Researcher: The target is a response regulator receiver protein from Methanohalobium, possibly a single domain of it: MFKSAYCSGCVMHNILVIEDNKLNRQLMNDFIELIDSDSYNIINVENGLEALKKVDYYKLDLILLDIQLPLIDGLELLSKFKEKPNVKNTPIIAVTAYAMEGDREKFLNAGCDEYLPKPLDVDDFEDKIKKFLD

The starting minibinder is: QDLFDFIERLFDLAKKYGLDKEVADFFKFLRQEYIEKKNRENLIILFFELYHFFRDYVKEQGIDNRAVMKDALQLLQELQQQVQ

Where do they meet?

Modeller: Binder helices 3 and 4 cover a largely helical site. The target offers nonpolar Leu23, Leu27, Phe31, Leu34 and Val122, a loop bearing Pro119 and Leu120, polar Asn24 and Gln26, and acidic Asp30, Glu33, Asp123 and Glu126. All structures and outcomes here are computed, not measured.

Researcher: Each step is compared with the working design, the best so far. Binder Leu73 rests against target Asp30 and Phe31. Does p.Leu73Tyr leave predicted binding better or worse?

Modeller: Far worse. No reliable bound arrangement emerges. Tyrosine's larger, hydroxyl-tipped ring probably cannot fit the space leucine fills.

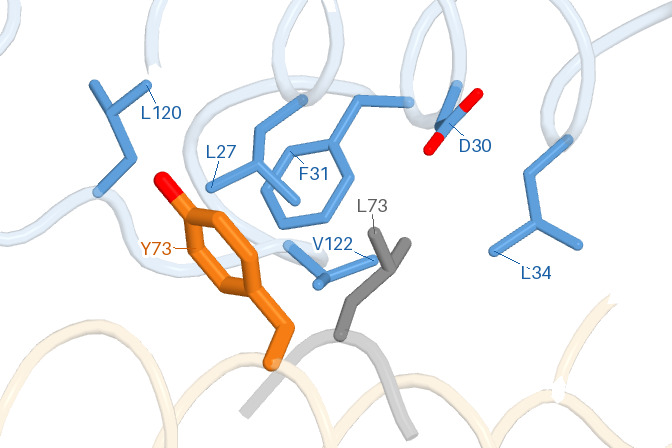
p.Leu73Tyr near target Asp30, Phe31 and Leu34, with the old side chain gray, the new one orange and target residues blue. In every panel, a dashed line is a polar contact in that particular model; a bond that most other predictions lack is treated as absent in the text.

Researcher: Binder Gln80 touches and hydrogen-bonds to target Asn24. What is the predicted consequence of p.Gln80Met?

Modeller: Improvement. Methionine gives up the hydrogen bond but lies against target Leu23, Asn24 and Leu27, so covering those leucines probably pays more. Elsewhere, binder Phe48 gains target Gln26 and Leu27, binder His52 replaces Tyr51 in hydrogen-bonding to target Asp30, and binder Arg66 loses its salt bridge to target Asp123. Met80 joins the working design.

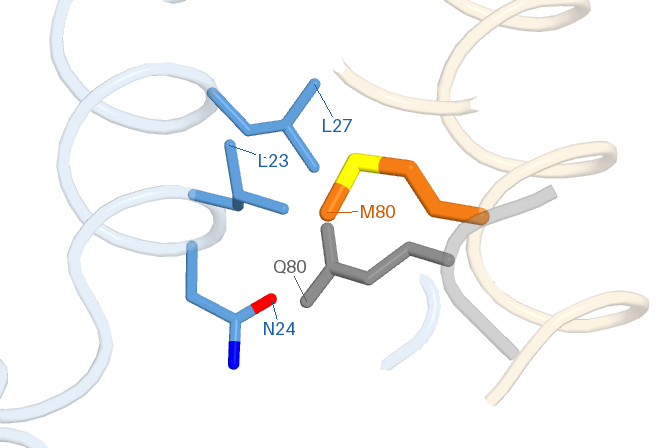
p.Gln80Met with target Leu23, Asn24 and Leu27.

Researcher: Binder Lys70 touches target Val122 and forms a salt bridge with Asp123. Would swapping in p.Lys70Arg improve predicted binding?

Modeller: No, it's a lateral change. Arginine keeps both interactions and also reaches target Leu34, without evident benefit. Either long, positive side chain seems adequate, and lysine stays.

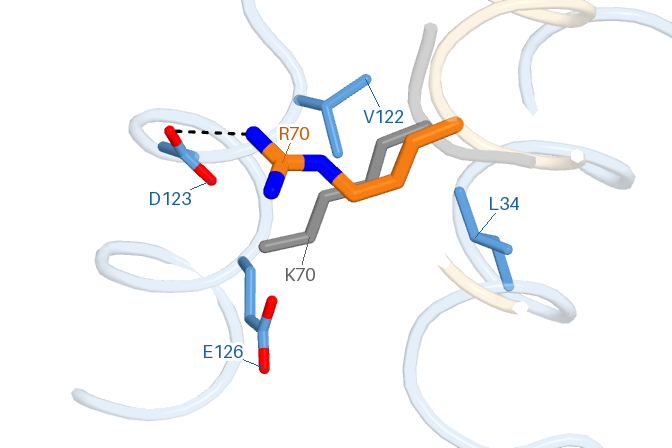
p.Lys70Arg with target Leu34, Val122, Asp123 and Glu126.

Researcher: Binder Tyr51 now leans on target Asp30. Is p.Tyr51Ile good or bad news for binding?

Modeller: Neutral news, as predicted. Isoleucine makes no lasting target contact, which suggests the ring contributes little at this stage. The substitution is not kept.

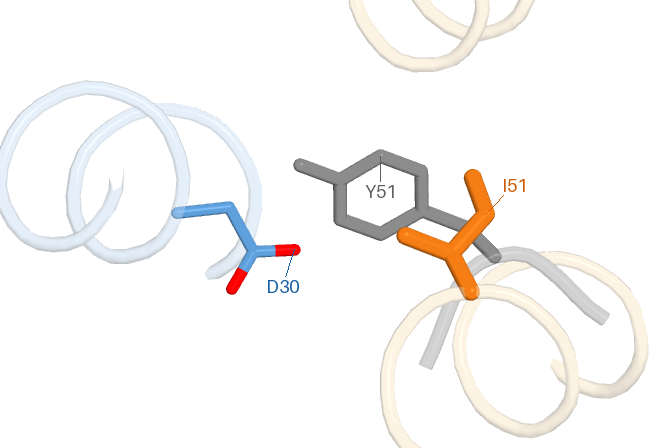
p.Tyr51Ile beside target Asp30.

Researcher: Binder Arg55 forms salt bridges with target Asp30 and Glu33. Would you classify p.Arg55Lys as affinity-enhancing, affinity-reducing or neutral?

Modeller: Neutral, in the prediction. Lysine pairs only with Glu33, and keeping a positive charge near these acids may be enough. Arginine remains.

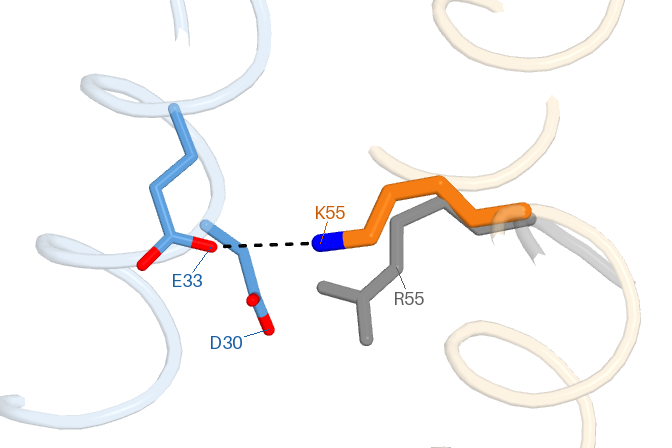
p.Arg55Lys with target Asp30 and Glu33.

Researcher: Binder Gln81 sits against target Pro119. What consequence does p.Gln81Asp have?

Modeller: None to speak of; predicted binding is about unchanged. The shorter aspartate only grazes Pro119, so that contact seems dispensable. We keep glutamine.

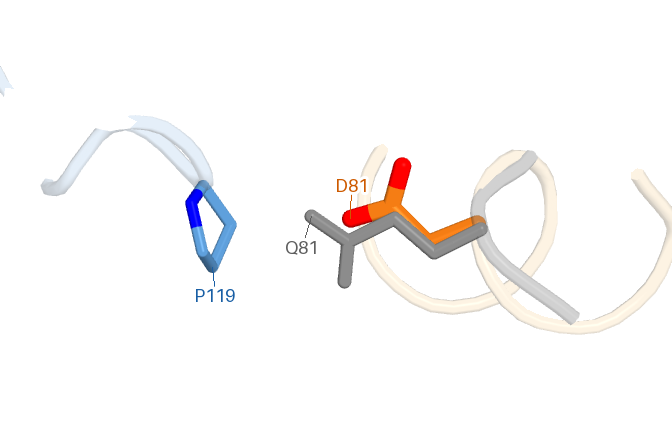
p.Gln81Asp beside target Pro119.

Researcher: Binder Gln77 contacts target Leu27, Phe31, Pro119 and Leu120, and hydrogen-bonds to the Leu120 backbone. Is p.Gln77Phe better or worse?

Modeller: Worse, by prediction. The ring still meets Leu27, Phe31 and Leu120, but loses Pro119 and cannot make the hydrogen bond. Binder Gln74 bonds to that backbone instead, apparently without compensating. Glutamine probably suits this spot by satisfying a polar backbone group amid nonpolar side chains, and it stays.

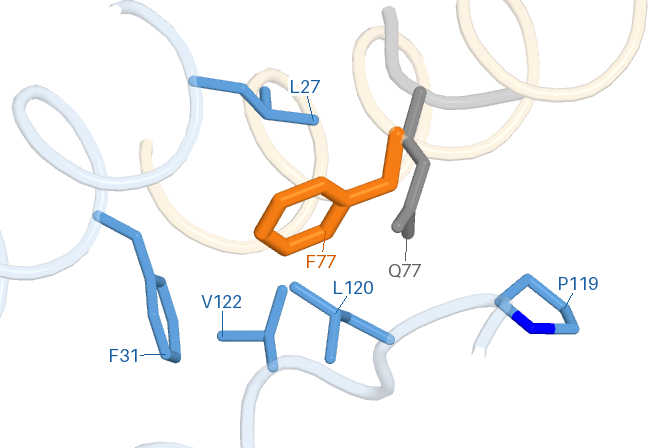
p.Gln77Phe with target Leu27, Phe31, Pro119, Leu120 and Val122.

Researcher: Back to binder Tyr51, against target Asp30. What verdict describes the predicted effect of p.Tyr51Lys?

Modeller: Decline. Lysine touches Asp30 and forms a salt bridge with it, but binder His52 loses its hydrogen bond to Asp30 and its contact with target Gln26, while binder Arg55 loses its bridge to Asp30. Since isoleucine was tolerated, the likely trouble is a new charge displacing its neighbours, rather than the missing ring. Tyrosine stays.

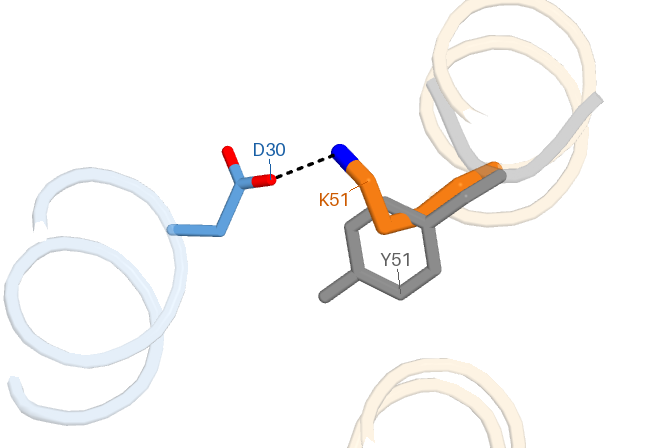
p.Tyr51Lys beside target Asp30.

Researcher: In the working design, binder Leu73 touches target Asp30, Phe31 and Leu34. Would switching to p.Leu73Gln improve predicted binding?

Modeller: No, it's a large setback, with no dependable placement of the binder. Glutamine is near leucine in size, so bulk alone cannot explain this position. Burying a polar amide against Phe31 is probably costly.

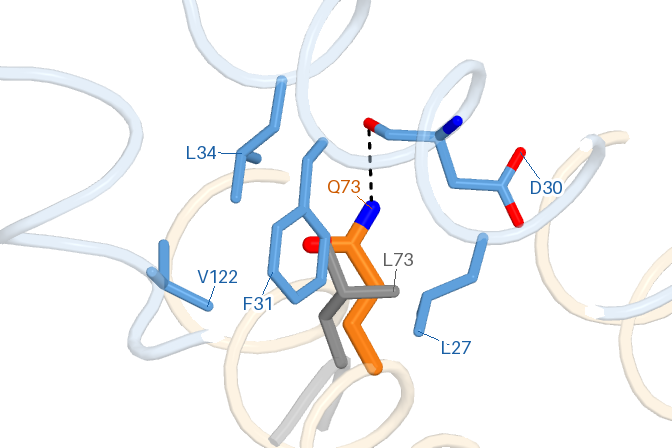
p.Leu73Gln near target Leu27, Asp30, Phe31, Leu34 and Val122.

Researcher: Binder His52 contacts target Gln26 and Asp30, hydrogen-bonding to the latter. Is p.His52Leu good or bad news?

Modeller: Good news: predicted binding rises. Leucine touches only Gln26, but binder Tyr51 regains its hydrogen bond to Asp30, binder Arg55 settles against that same acid, and binder Arg66 again pairs with target Asp123. Meanwhile, binder Phe48, Arg55 and Gln74 let go of target Leu27, Glu33 and Val122, respectively. Leucine may leave Asp30 to better-placed partners, and it also favors helices. It enters the working design alongside Met80.

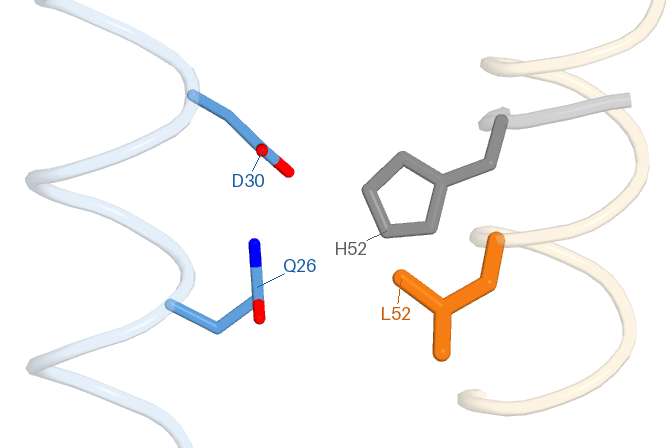
p.His52Leu with target Gln26 and Asp30.

Researcher: On this background, binder Lys70 still touches target Val122 and pairs with Asp123. How do you classify p.Lys70Arg for affinity now?

Modeller: Predicted neutral. Arginine reproduces both interactions, presumably because it offers the same charge on a similar stalk. Lysine is retained.

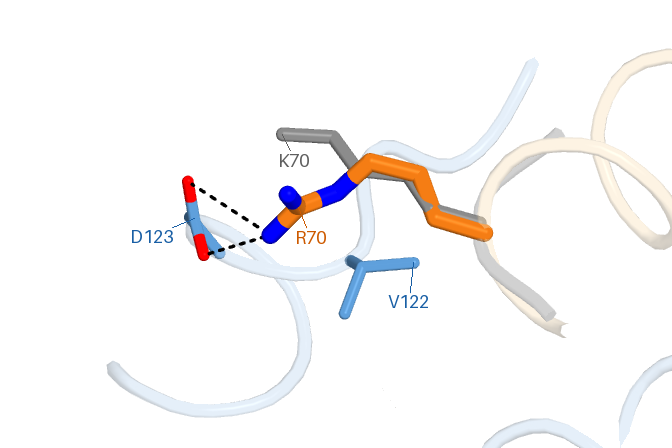
p.Lys70Arg with target Val122 and Asp123.

Researcher: Binder Phe47, on helix 3, makes no persistent target contact. What does p.Phe47Tyr do to binding?

Modeller: Predicted binding becomes much weaker. Tyrosine doesn't engage the target either, and binder Met80 loses touch with target Leu23. The contacts don't explain so large a drop. The added hydroxyl might disturb the binder's own packing, but that is conjecture. Phenylalanine stays.

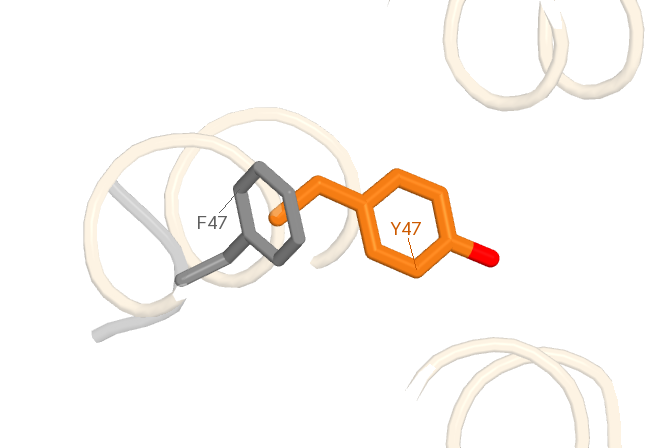
p.Phe47Tyr, with no target residue close enough to draw.

Researcher: Binder Leu73 now rests against target Phe31. Does p.Leu73Lys leave binding better or worse?

Modeller: Far worse in the prediction, which yields no trustworthy complex. Lysine would bring a charge into largely nonpolar surroundings. Together with tyrosine and glutamine, it suggests that this position tolerates polar groups poorly. Leucine stays.

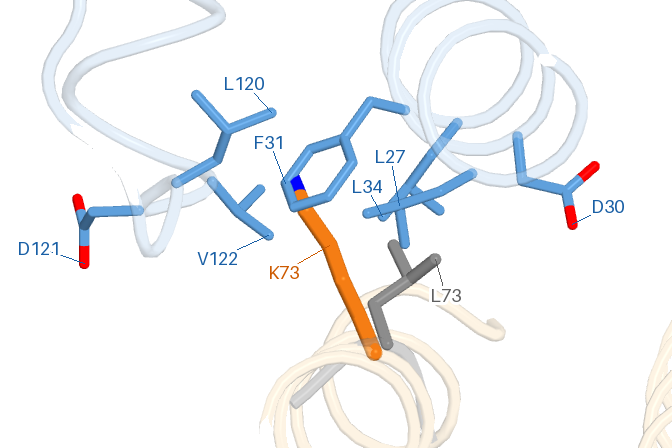
p.Leu73Lys laid onto the earlier design's pose, near target Leu27, Asp30, Phe31, Leu34 and Val122.

Researcher: Binder Leu76 touches target Leu27. What is expected of p.Leu76Phe?

Modeller: Improvement. Phenylalanine keeps Leu27 and extends to target Leu23. The larger ring probably buries more of the nonpolar patch that binder Met80 also covers. The working design now carries Leu52, Phe76 and Met80.

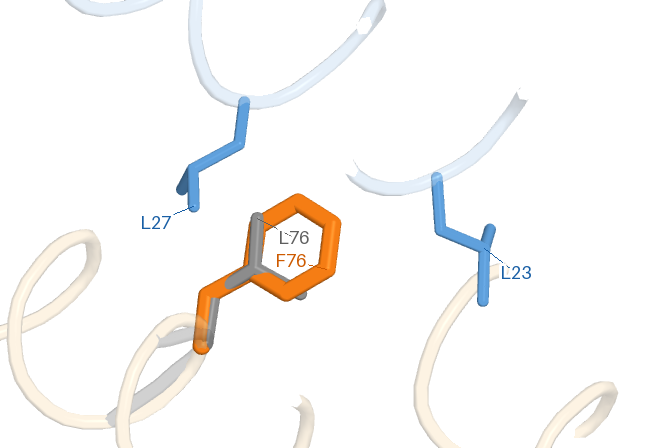
p.Leu76Phe with target Leu23 and Leu27.

Researcher: Next door, binder Gln77 still contacts target Leu27, Phe31, Pro119 and Leu120, with its backbone hydrogen bond. Would adopting p.Gln77Phe improve predicted binding here?

Modeller: No, it's a setback. The ring meets target Leu27, Met28, Leu120, Val122 and Phe125, but loses Phe31, Pro119 and the hydrogen bond. Binder Tyr51, Arg66 and Lys70 gain contacts with target Leu27, the Leu34 backbone and Glu126, respectively. Binder Leu52, Arg55 and Lys59 lose contacts with target Gln26, Asp30 and Glu33. The ring seems to shift the interface without making up for the amide, so glutamine stays.

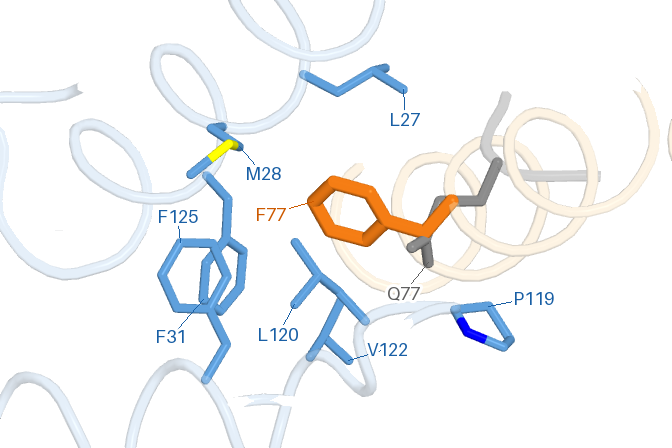
p.Gln77Phe with target Leu27, Met28, Phe31, Pro119, Leu120, Val122 and Phe125.

Researcher: With Phe76 in place, binder Lys70 keeps its contact with target Val122 and its bridge to Asp123. Is p.Lys70Arg good or bad news?

Modeller: Neutral news for predicted binding. Arginine again preserves both, so the two residues look interchangeable, and lysine remains.

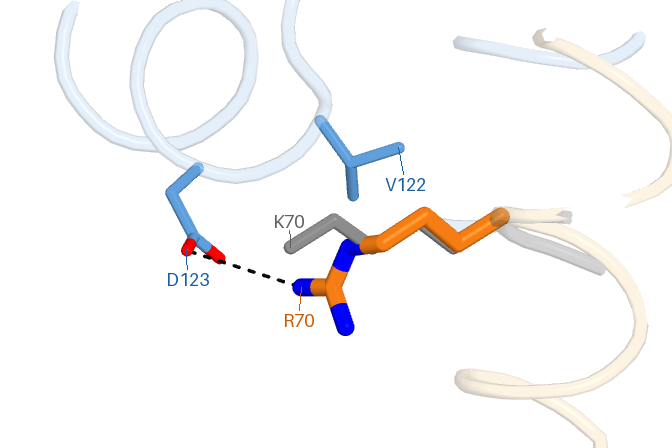
p.Lys70Arg beside target Val122 and Asp123.

Researcher: Which design is best overall?

Modeller: The one combining p.His52Leu, p.Leu76Phe and p.Gln80Met. It is predicted to bind far better than the start, with a confidently modelled interface. Its sequence is: QDLFDFIERLFDLAKKYGLDKEVADFFKFLRQEYIEKKNRENLIILFFELYLFFRDYVKEQGIDNRAVMKDALQLFQELMQQVQ

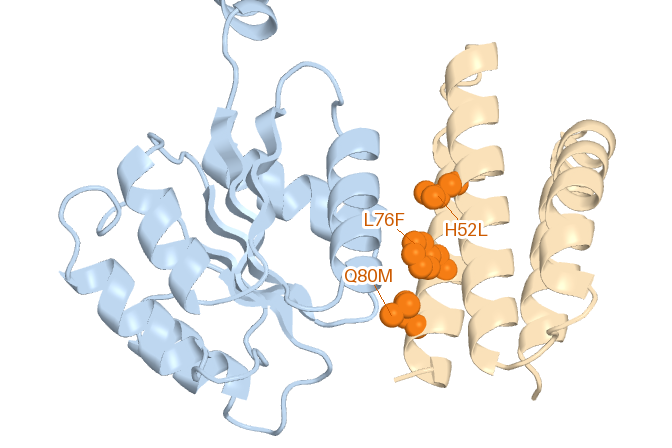
The final complex, with the target pale blue, the binder pale orange and side chains that differ from the start as orange spheres.

Researcher: So what does this target want from a binder?

Modeller: The predictions favor nonpolar cover for target Leu23 and Leu27, supplied by binder Phe76 and Met80, with Phe48 also meeting Leu23. They favor leucine at binder position 73 against target Phe31, and glutamine at 77, whose amide can bond to the target's Leu120 backbone. At binder position 52, leucine against target Gln26 does better than histidine.

Around these, binder Arg55 and Lys59 pair with target Asp30 and Glu33, while binder Arg66 and Lys70 serve the Asp123 and Glu126 side. Lysine and arginine look equally suitable at 55 and 70, and Gln81 seems replaceable.

In the binder, the predictions argue against polar or charged side chains at 73, phenylalanine at 77, lysine at 51 despite its salt bridge, and tyrosine at 47, even though that position makes no steady contact with the target.